# Side-chain swaps in a minibinder against a YcgL domain

The target was the YcgL domain-containing protein AHAT_33570 from Alteromonadaceae.

Target sequence: MFCAVYKSLKKQQTYLYIEKKDDFSPVPASLLELMGAKELVMLVPKRPTKDFASVEINTLEAAFKEQGYYLQLPPPPENYLKQHLAAQAKAKND

Starting design, a 65-residue minibinder: SVSKQELILLANVAYSIFQGDDPDEEVIEAIETMIEFLENNGPEDDDEARKLFRFLKKILKKKLQ

Predicted starting complex, target first:
């Protein structure tokens, strides 16, 4: 899985993760309107290189499987972002 | 400007993609994307952000050479 990360130029420290660069079809139109203009930040590879990154990749994979995108809200330190994504995925599944 | 938190995220991604000596086409695109972002956005006014910003640009550009 190689996903694209977009930064909202309108909403501070808000990032949208999608599975395919330039393919926003899975993203609700209301969410795109809320984000406004977007800037491509990076492409995140599917292959985890270290345990640290692999935990975040698993969380993103769960969100992509469930809805096709992941919305990250500020602030995004690597640790509590992981915890938030995991809690969100479990709540939706149950 | 690029915050320290954004730079840490970019660093984690860069670390993930620097596993080999010969990046494939998708990795090259990922590196180029990060470089473009950093060239369009300067670091926030923070010593750690400035150091990480300069370091990331340097290693990303070196990896493409």
């Amino acid at each position: 899985m190689f996903c694209a990360v977009y930064k909202s130029l309108k909403k501070q420290q808000t990032y949208l993760y999608i599975e395919k660069k330039d393919d926003f079809s899975p993203v609700p139109a209301s969410l795109l309107e809320l984000m406004g203009a977007k800037e491509l930040v990076m492409l995140v590879p599917k292959r985890p290189t270290k345990d640290f990154a692999s935990v975040e990749i698993n969380t993103l994979e769960a969100a992509f499987k469930e809805q096709g995108y992941y919305l990250q809200l500020p602030p995004p330190p690597e640790n509590y972002l992981k915890q938030h994504l995991a809690a969100q995925a479990k709540a939706k599944n149950d | 400007s690029v915050s320290k938190q954004e730079l840490i995220l970019l660093a984690n991604v860069a670390y993930s993609i620097f596993q080999g000596d010969d990046p494939d086409e998708e990795v090259i695109e990922a590196i180029e994307t990060m470089i473009e972002f950093l060239e369009n956005n300067g670091p926030e006014d923070d010593d750690e952000a400035r150091k990480l910003f300069r370091f990331l640009k340097k290693i990303l550009k070196k990896k493409l050479q």

All structures and binding effects described here were computed, and none was measured.

The starting design laid its first two helices across a target strand running from Glu39 to Val44. Binder Leu9, Leu10, Val13, Thr33 and Met34 gathered around target Met42. On helix 1, binder Glu6 paired with target Lys7, and binder Asn12 rested against target Phe52. On helix 2, binder Glu29 paired with target Lys21, and binder Phe37 covered target Glu39 and Val41.

Each design was compared with its parent, the best design up to that point.

## 1. Gln5→His, Tyr15→Leu, Gln19→Asn

With Gln5→His, Tyr15→Leu and Gln19→Asn in helix 1, the binder was predicted to bind far worse, and the parent stayed. Of these residues, only Gln19 had even grazed the target, at Thr49. The variant could not be placed reliably, a result the old contacts did not explain.

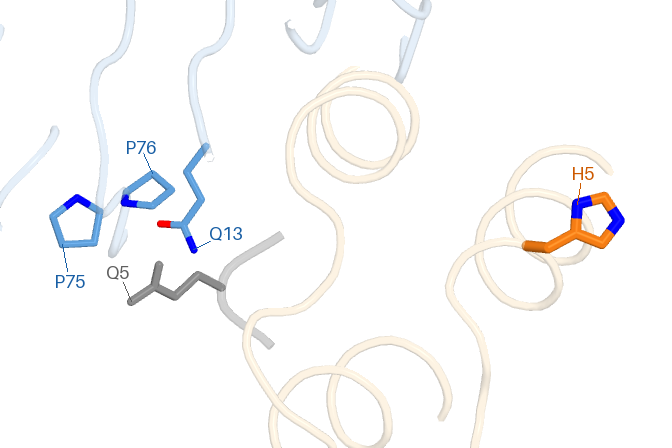
Gln5→His laid onto the parent's pose near target Gln13, Pro75 and Pro76, with the old side chain gray, the new one orange and target residues blue. Only one of the repeated predictions is pictured each time, with dashes for its possible hydrogen bonds; the text counts only contacts that most of the models share.

## 2. Glu6→Trp

Glu6→Trp was predicted to bind far more weakly and was dropped. From helix 1, the glutamate had formed a salt bridge with target Lys7 and a hydrogen bond to target Tyr15. The tryptophan design had no dependable placement, probably because a bulky, neutral ring could not replace a carboxylate between these polar partners.

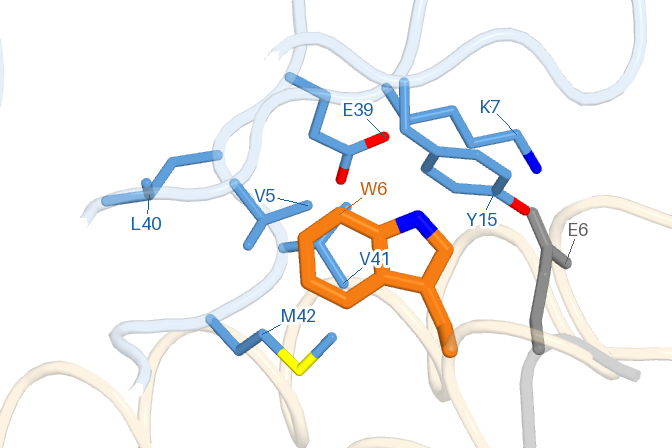
Glu6→Trp laid onto the parent's pose, with target Lys7, Tyr15 and Val41.

## 3. Asn12→Trp

Predicted binding fell steeply with Asn12→Trp, so the parent was retained. The asparagine in helix 1 had leaned on target Phe52, a loop residue. Although aromatic rings can stack, no convincing complex emerged, suggesting too little room for tryptophan.

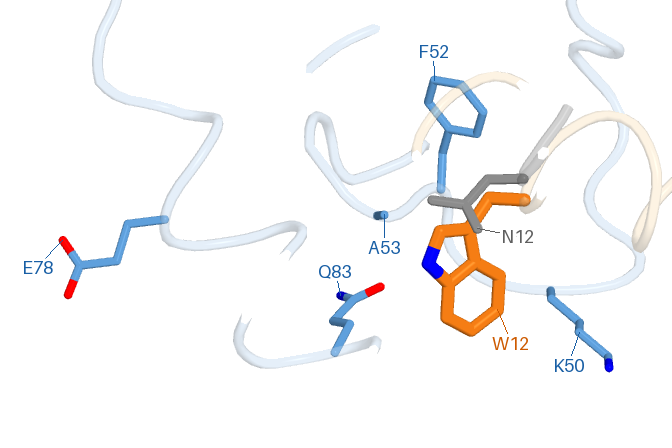
Asn12→Trp with target Lys50, Phe52 and Ala53.

## 4. Ala30→Lys

The Ala30→Lys design was predicted to bind much worse and was set aside. Alanine had fitted helix 2 against target Phe2 and Leu43, whereas the lysine design found no clear position. A long, charged side chain was probably hard to accommodate in this close, largely nonpolar spot.

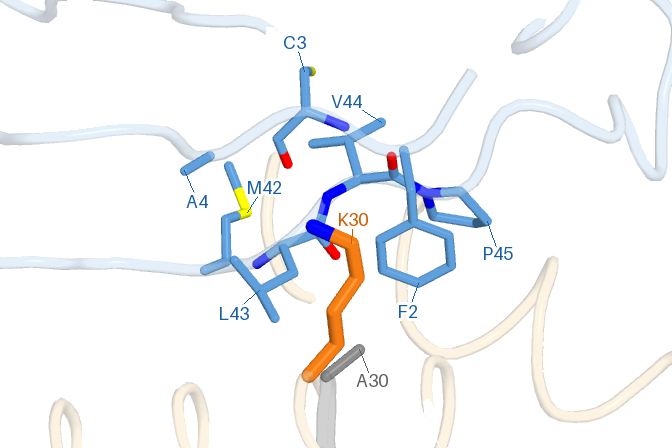
Ala30→Lys superimposed on the parent's pose, with target Phe2, Leu43 and Pro45.

## 5. Phe37→Ile

After Phe37→Ile, the binder was predicted to bind far more weakly, and phenylalanine stayed. Its ring had reached from helix 2 over target Glu39 and Val41. Isoleucine left the binding mode uncertain despite also being hydrophobic, so a broad, flat side chain may have suited this strand better.

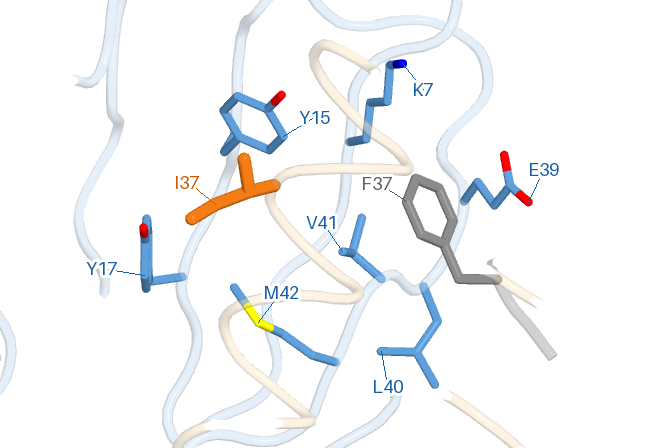
Phe37→Ile laid onto the parent's pose, with target Lys7, Glu39 and Val41.

## 6. Arg50→Met

Arg50→Met was predicted to bind about as well as the parent and was not adopted. Neither side chain at this helix 3 position made lasting contact with the target, which was consistent with the lack of effect.

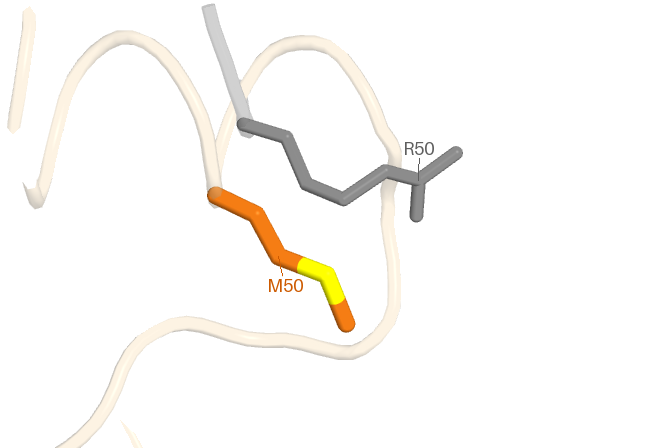
Arg50→Met, with no target residue close enough to be drawn.

## 7. Ser3→His, Asp24→Glu, Thr33→Met

Together, Ser3→His, Asp24→Glu and Thr33→Met gave much weaker predicted binding and were discarded. Binder Ser3 and Asp24 had sat in loops without steady target partners, while Thr33 in helix 2 had nestled against target Leu40, Met42 and Leu43. The new complex was poorly defined. Crowding by the longer methionine was a plausible cause, but that swap was not tested alone.

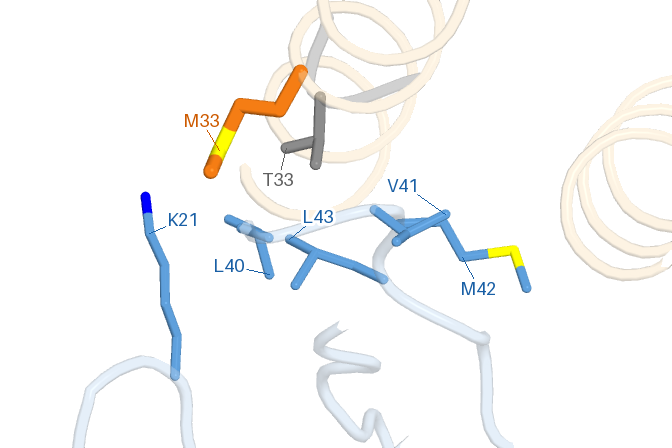
Thr33→Met superimposed on the parent's pose, with target Leu40, Met42 and Leu43.

## 8. Met34→Arg

The binder carrying Met34→Arg was predicted to bind far worse, leaving the parent in place. This helix 2 methionine had belonged to the nonpolar cluster around target Met42. With arginine, no trustworthy arrangement appeared, likely reflecting the cost of burying a charge there.

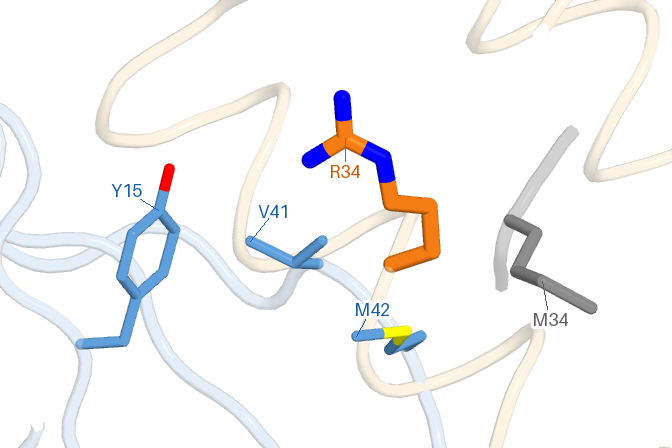
Met34→Arg laid onto the parent's pose, with target Tyr15, Val41 and Met42.

## 9. Glu6→Asp

Glu6→Asp was predicted to bind more tightly and became the parent. Aspartate, one carbon shorter, kept the salt bridge to target Lys7 and the hydrogen bond to target Tyr15.

The binder also shifted. Its Ser1 gained a backbone hydrogen bond to target Lys7, and its Gln5 met target Gln13 and Tyr15, while its Glu26 and Ala30 left target Phe2. The shorter acid may have drawn the start of helix 1 closer while preserving the chemistry that tryptophan lacked.

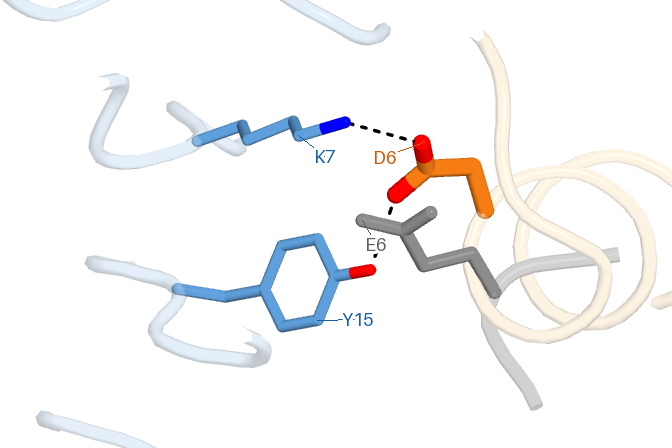
Glu6→Asp with target Lys7 and Tyr15.

## 10. Leu9→Val, Val13→Leu, Glu26→Ile

The combination of Leu9→Val, Val13→Leu and Glu26→Ile was predicted to bind much more weakly and was rejected. In the parent, binder Leu9 had touched target Tyr15, Met42 and Phe52, and binder Val13 had touched target Met42, Val44 and Phe52. Binder Glu26 had hydrogen-bonded to the backbone of target Met1.

The variant had no reliable placement. Either the reshaped nonpolar face of helix 1 or the missing polar group on helix 2 could have contributed.

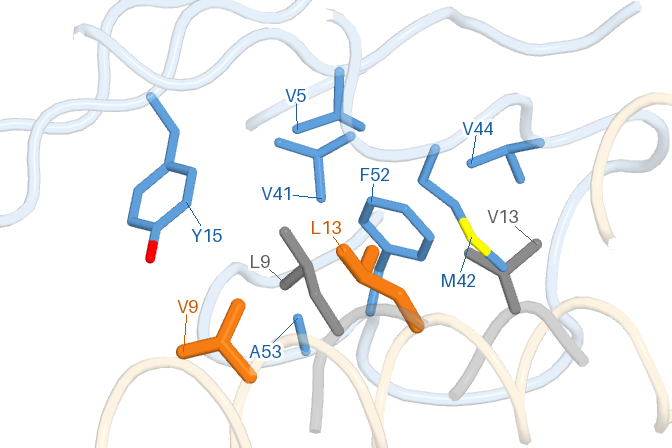
Val13→Leu and Leu9→Val with target Tyr15, Met42, Val44 and Phe52.

## 11. Ala30→Ser

With Ala30→Ser, the design was predicted to bind better, and the swap was carried forward. Serine kept alanine's contacts with target Leu43 and Pro45 and added a hydrogen bond to the backbone of that leucine. Elsewhere, binder Leu9 gained contact with target Ala53. Unlike lysine, serine was apparently small enough to fit, and its hydroxyl probably satisfied an exposed backbone group on the strand.

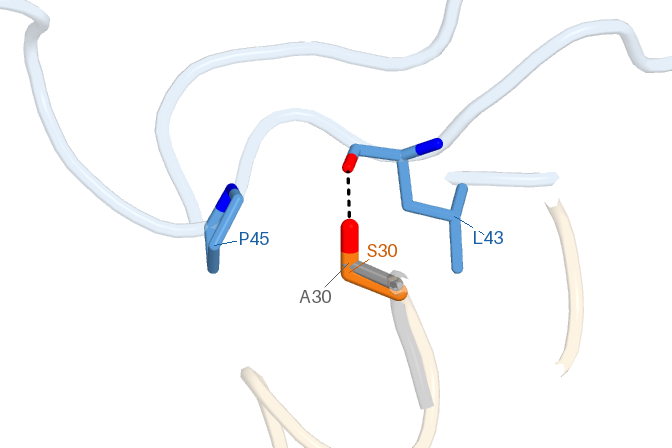
Ala30→Ser with target Leu43 and Pro45.

## 12. Asn40→His

Asn40→His left predicted binding essentially unchanged, and the parent stood. Both side chains, at the end of helix 2, only brushed target Glu39. Binder Glu26 gained a hydrogen bond to the backbone of target Lys46, while binder Leu9 and Ser30 lost packing against target Phe52 and Leu43, respectively. These changes may have been minor or may have cancelled out.

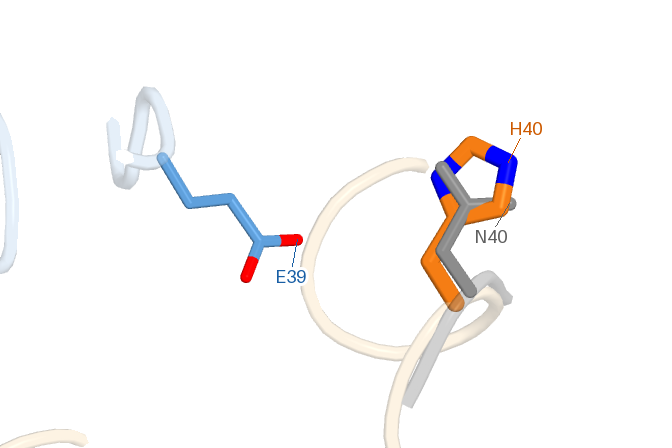
Asn40→His with target Glu39.

## 13. Leu9→Met

The Leu9→Met design was predicted to bind more tightly and replaced the parent. Leucine had contacted target Tyr15, Phe52 and Ala53. Methionine kept target Tyr15 and Ala53 but exchanged Phe52 for Met42. Its flexible, unbranched chain may have followed the surface between the target's strands and loop more closely.

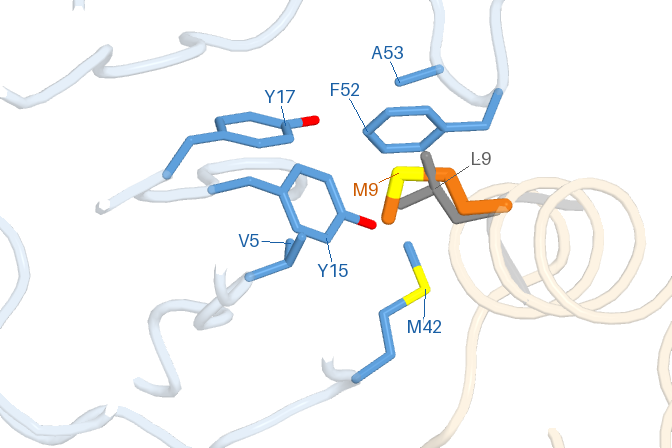
Leu9→Met with target Tyr15, Met42, Phe52 and Ala53.

## 14. Glu29→Arg

Glu29→Arg was predicted to bind far worse and was not kept. Arginine on helix 2 still touched target Leu43 and also reached target Phe2, but the salt bridge with target Lys21 gave way to neighboring positive charges.

On helix 1, binder Asn12 and Val13 lost their hold on target Phe52, although binder Gln5, Leu10 and Val13 gained contacts with target Gln13, Val41 and Val44, respectively. Repulsion and the disturbed loop contacts probably outweighed the added packing.

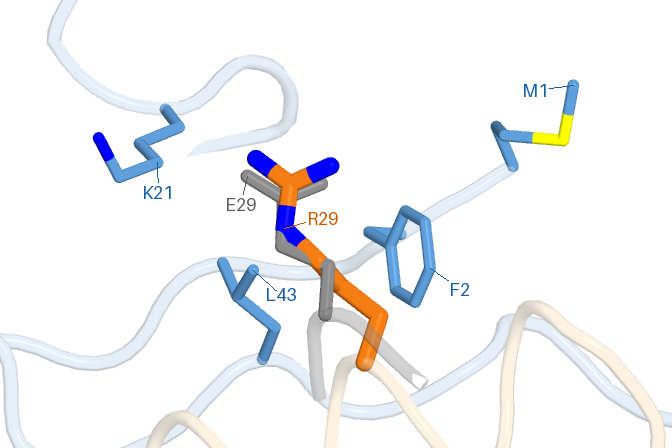
Glu29→Arg with target Phe2, Lys21 and Leu43.

## 15. Met9→Ile

Much weaker binding was predicted for Met9→Ile, so methionine remained. Isoleucine still met target Tyr15 and Met42 but no longer reached target Ala53, and binder Asn12 lost its hydrogen bond to the backbone of target Phe52. New contacts from binder Gln5 and Leu10 to target Gln13 and Val41 did not compensate.

Isoleucine branches right beside the backbone, unlike leucine or methionine, and that shape may have unsettled helix 1 against the target loop. Valine in design 10 shared this branching, though it came with other swaps.

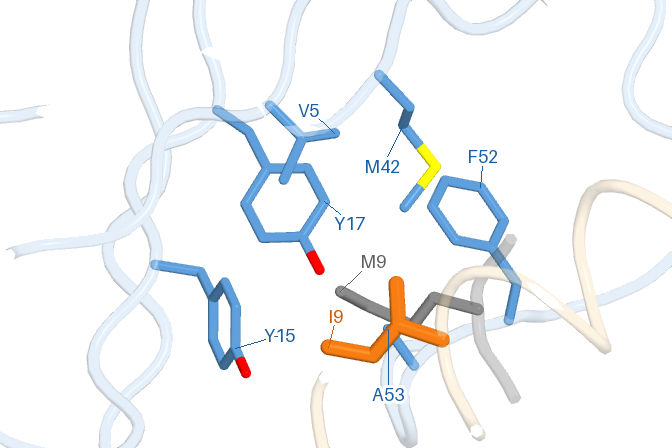
Met9→Ile with target Tyr15, Met42, Phe52 and Ala53.

## 16. Ile8→Arg, Ser16→Asp, Thr33→Ser

With Ile8→Arg, Ser16→Asp and Thr33→Ser, the binder was predicted to bind better, and all three swaps were kept. Binder position 8 only skimmed target Phe52 before and after. Binder Ser16 had hardly reached target Pro48, whereas aspartate lay against it and hydrogen-bonded to the backbone and side chain of target Thr49. Binder Ser33 gave up threonine's contact with target Leu40, kept target Met42 and Leu43, and gained a hydrogen bond to the latter's backbone.

The new hydrogen bonds plausibly helped, though no swap could be credited alone. Binder Met9 lost contact with target Met42, and binder Glu29 lost its salt bridge to target Lys21, so neither interaction appeared indispensable.

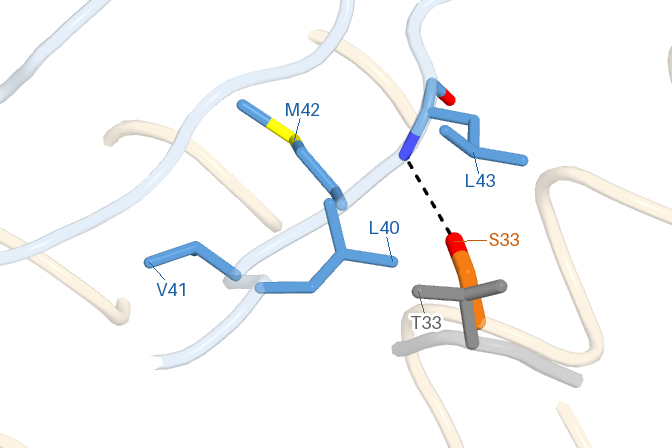
Thr33→Ser with target Leu40, Val41, Met42 and Leu43.

## The final design

Design 16 was the best overall and was predicted to bind far better than the start, with a confidently modelled interface. It carried Glu6→Asp, Ile8→Arg, Leu9→Met, Ser16→Asp, Ala30→Ser and Thr33→Ser.

Final sequence: SVSKQDLRMLANVAYDIFQGDDPDEEVIESIESMIEFLENNGPEDDDEARKLFRFLKKILKKKLQ

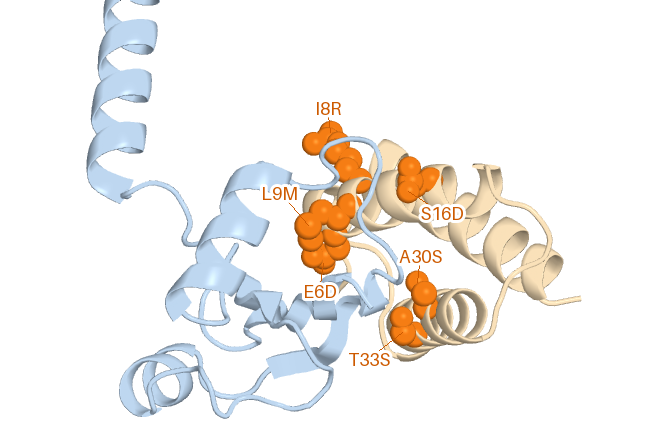
The whole final complex, with the target pale blue, the binder pale orange and side chains that differ from the start as orange spheres.

## What this target wants from a binder

The predictions favored a nonpolar center, with binder Leu10, Val13 and Met34 around target Met42 and an aromatic ring at binder position 37 over target Glu39 and Val41. At binder position 9, between target Tyr15 and Ala53, flexible methionine was preferred to leucine and strongly preferred to isoleucine.

Around that center, they favored short polar side chains on the binder: Asp6 facing target Lys7 and Tyr15, Asn12 beside target Phe52, and Ser30 at the backbone of target Leu43. Binder Asp16 and Ser33 fitted the same pattern, although their support came from a combined design. The swaps at peripheral binder positions 40 and 50 made little difference.

The predictions argued against tryptophan at binder positions 6 and 12, isoleucine at 9 and 37, long positive side chains at 30 and 34, and a positive charge at 29 next to target Lys21.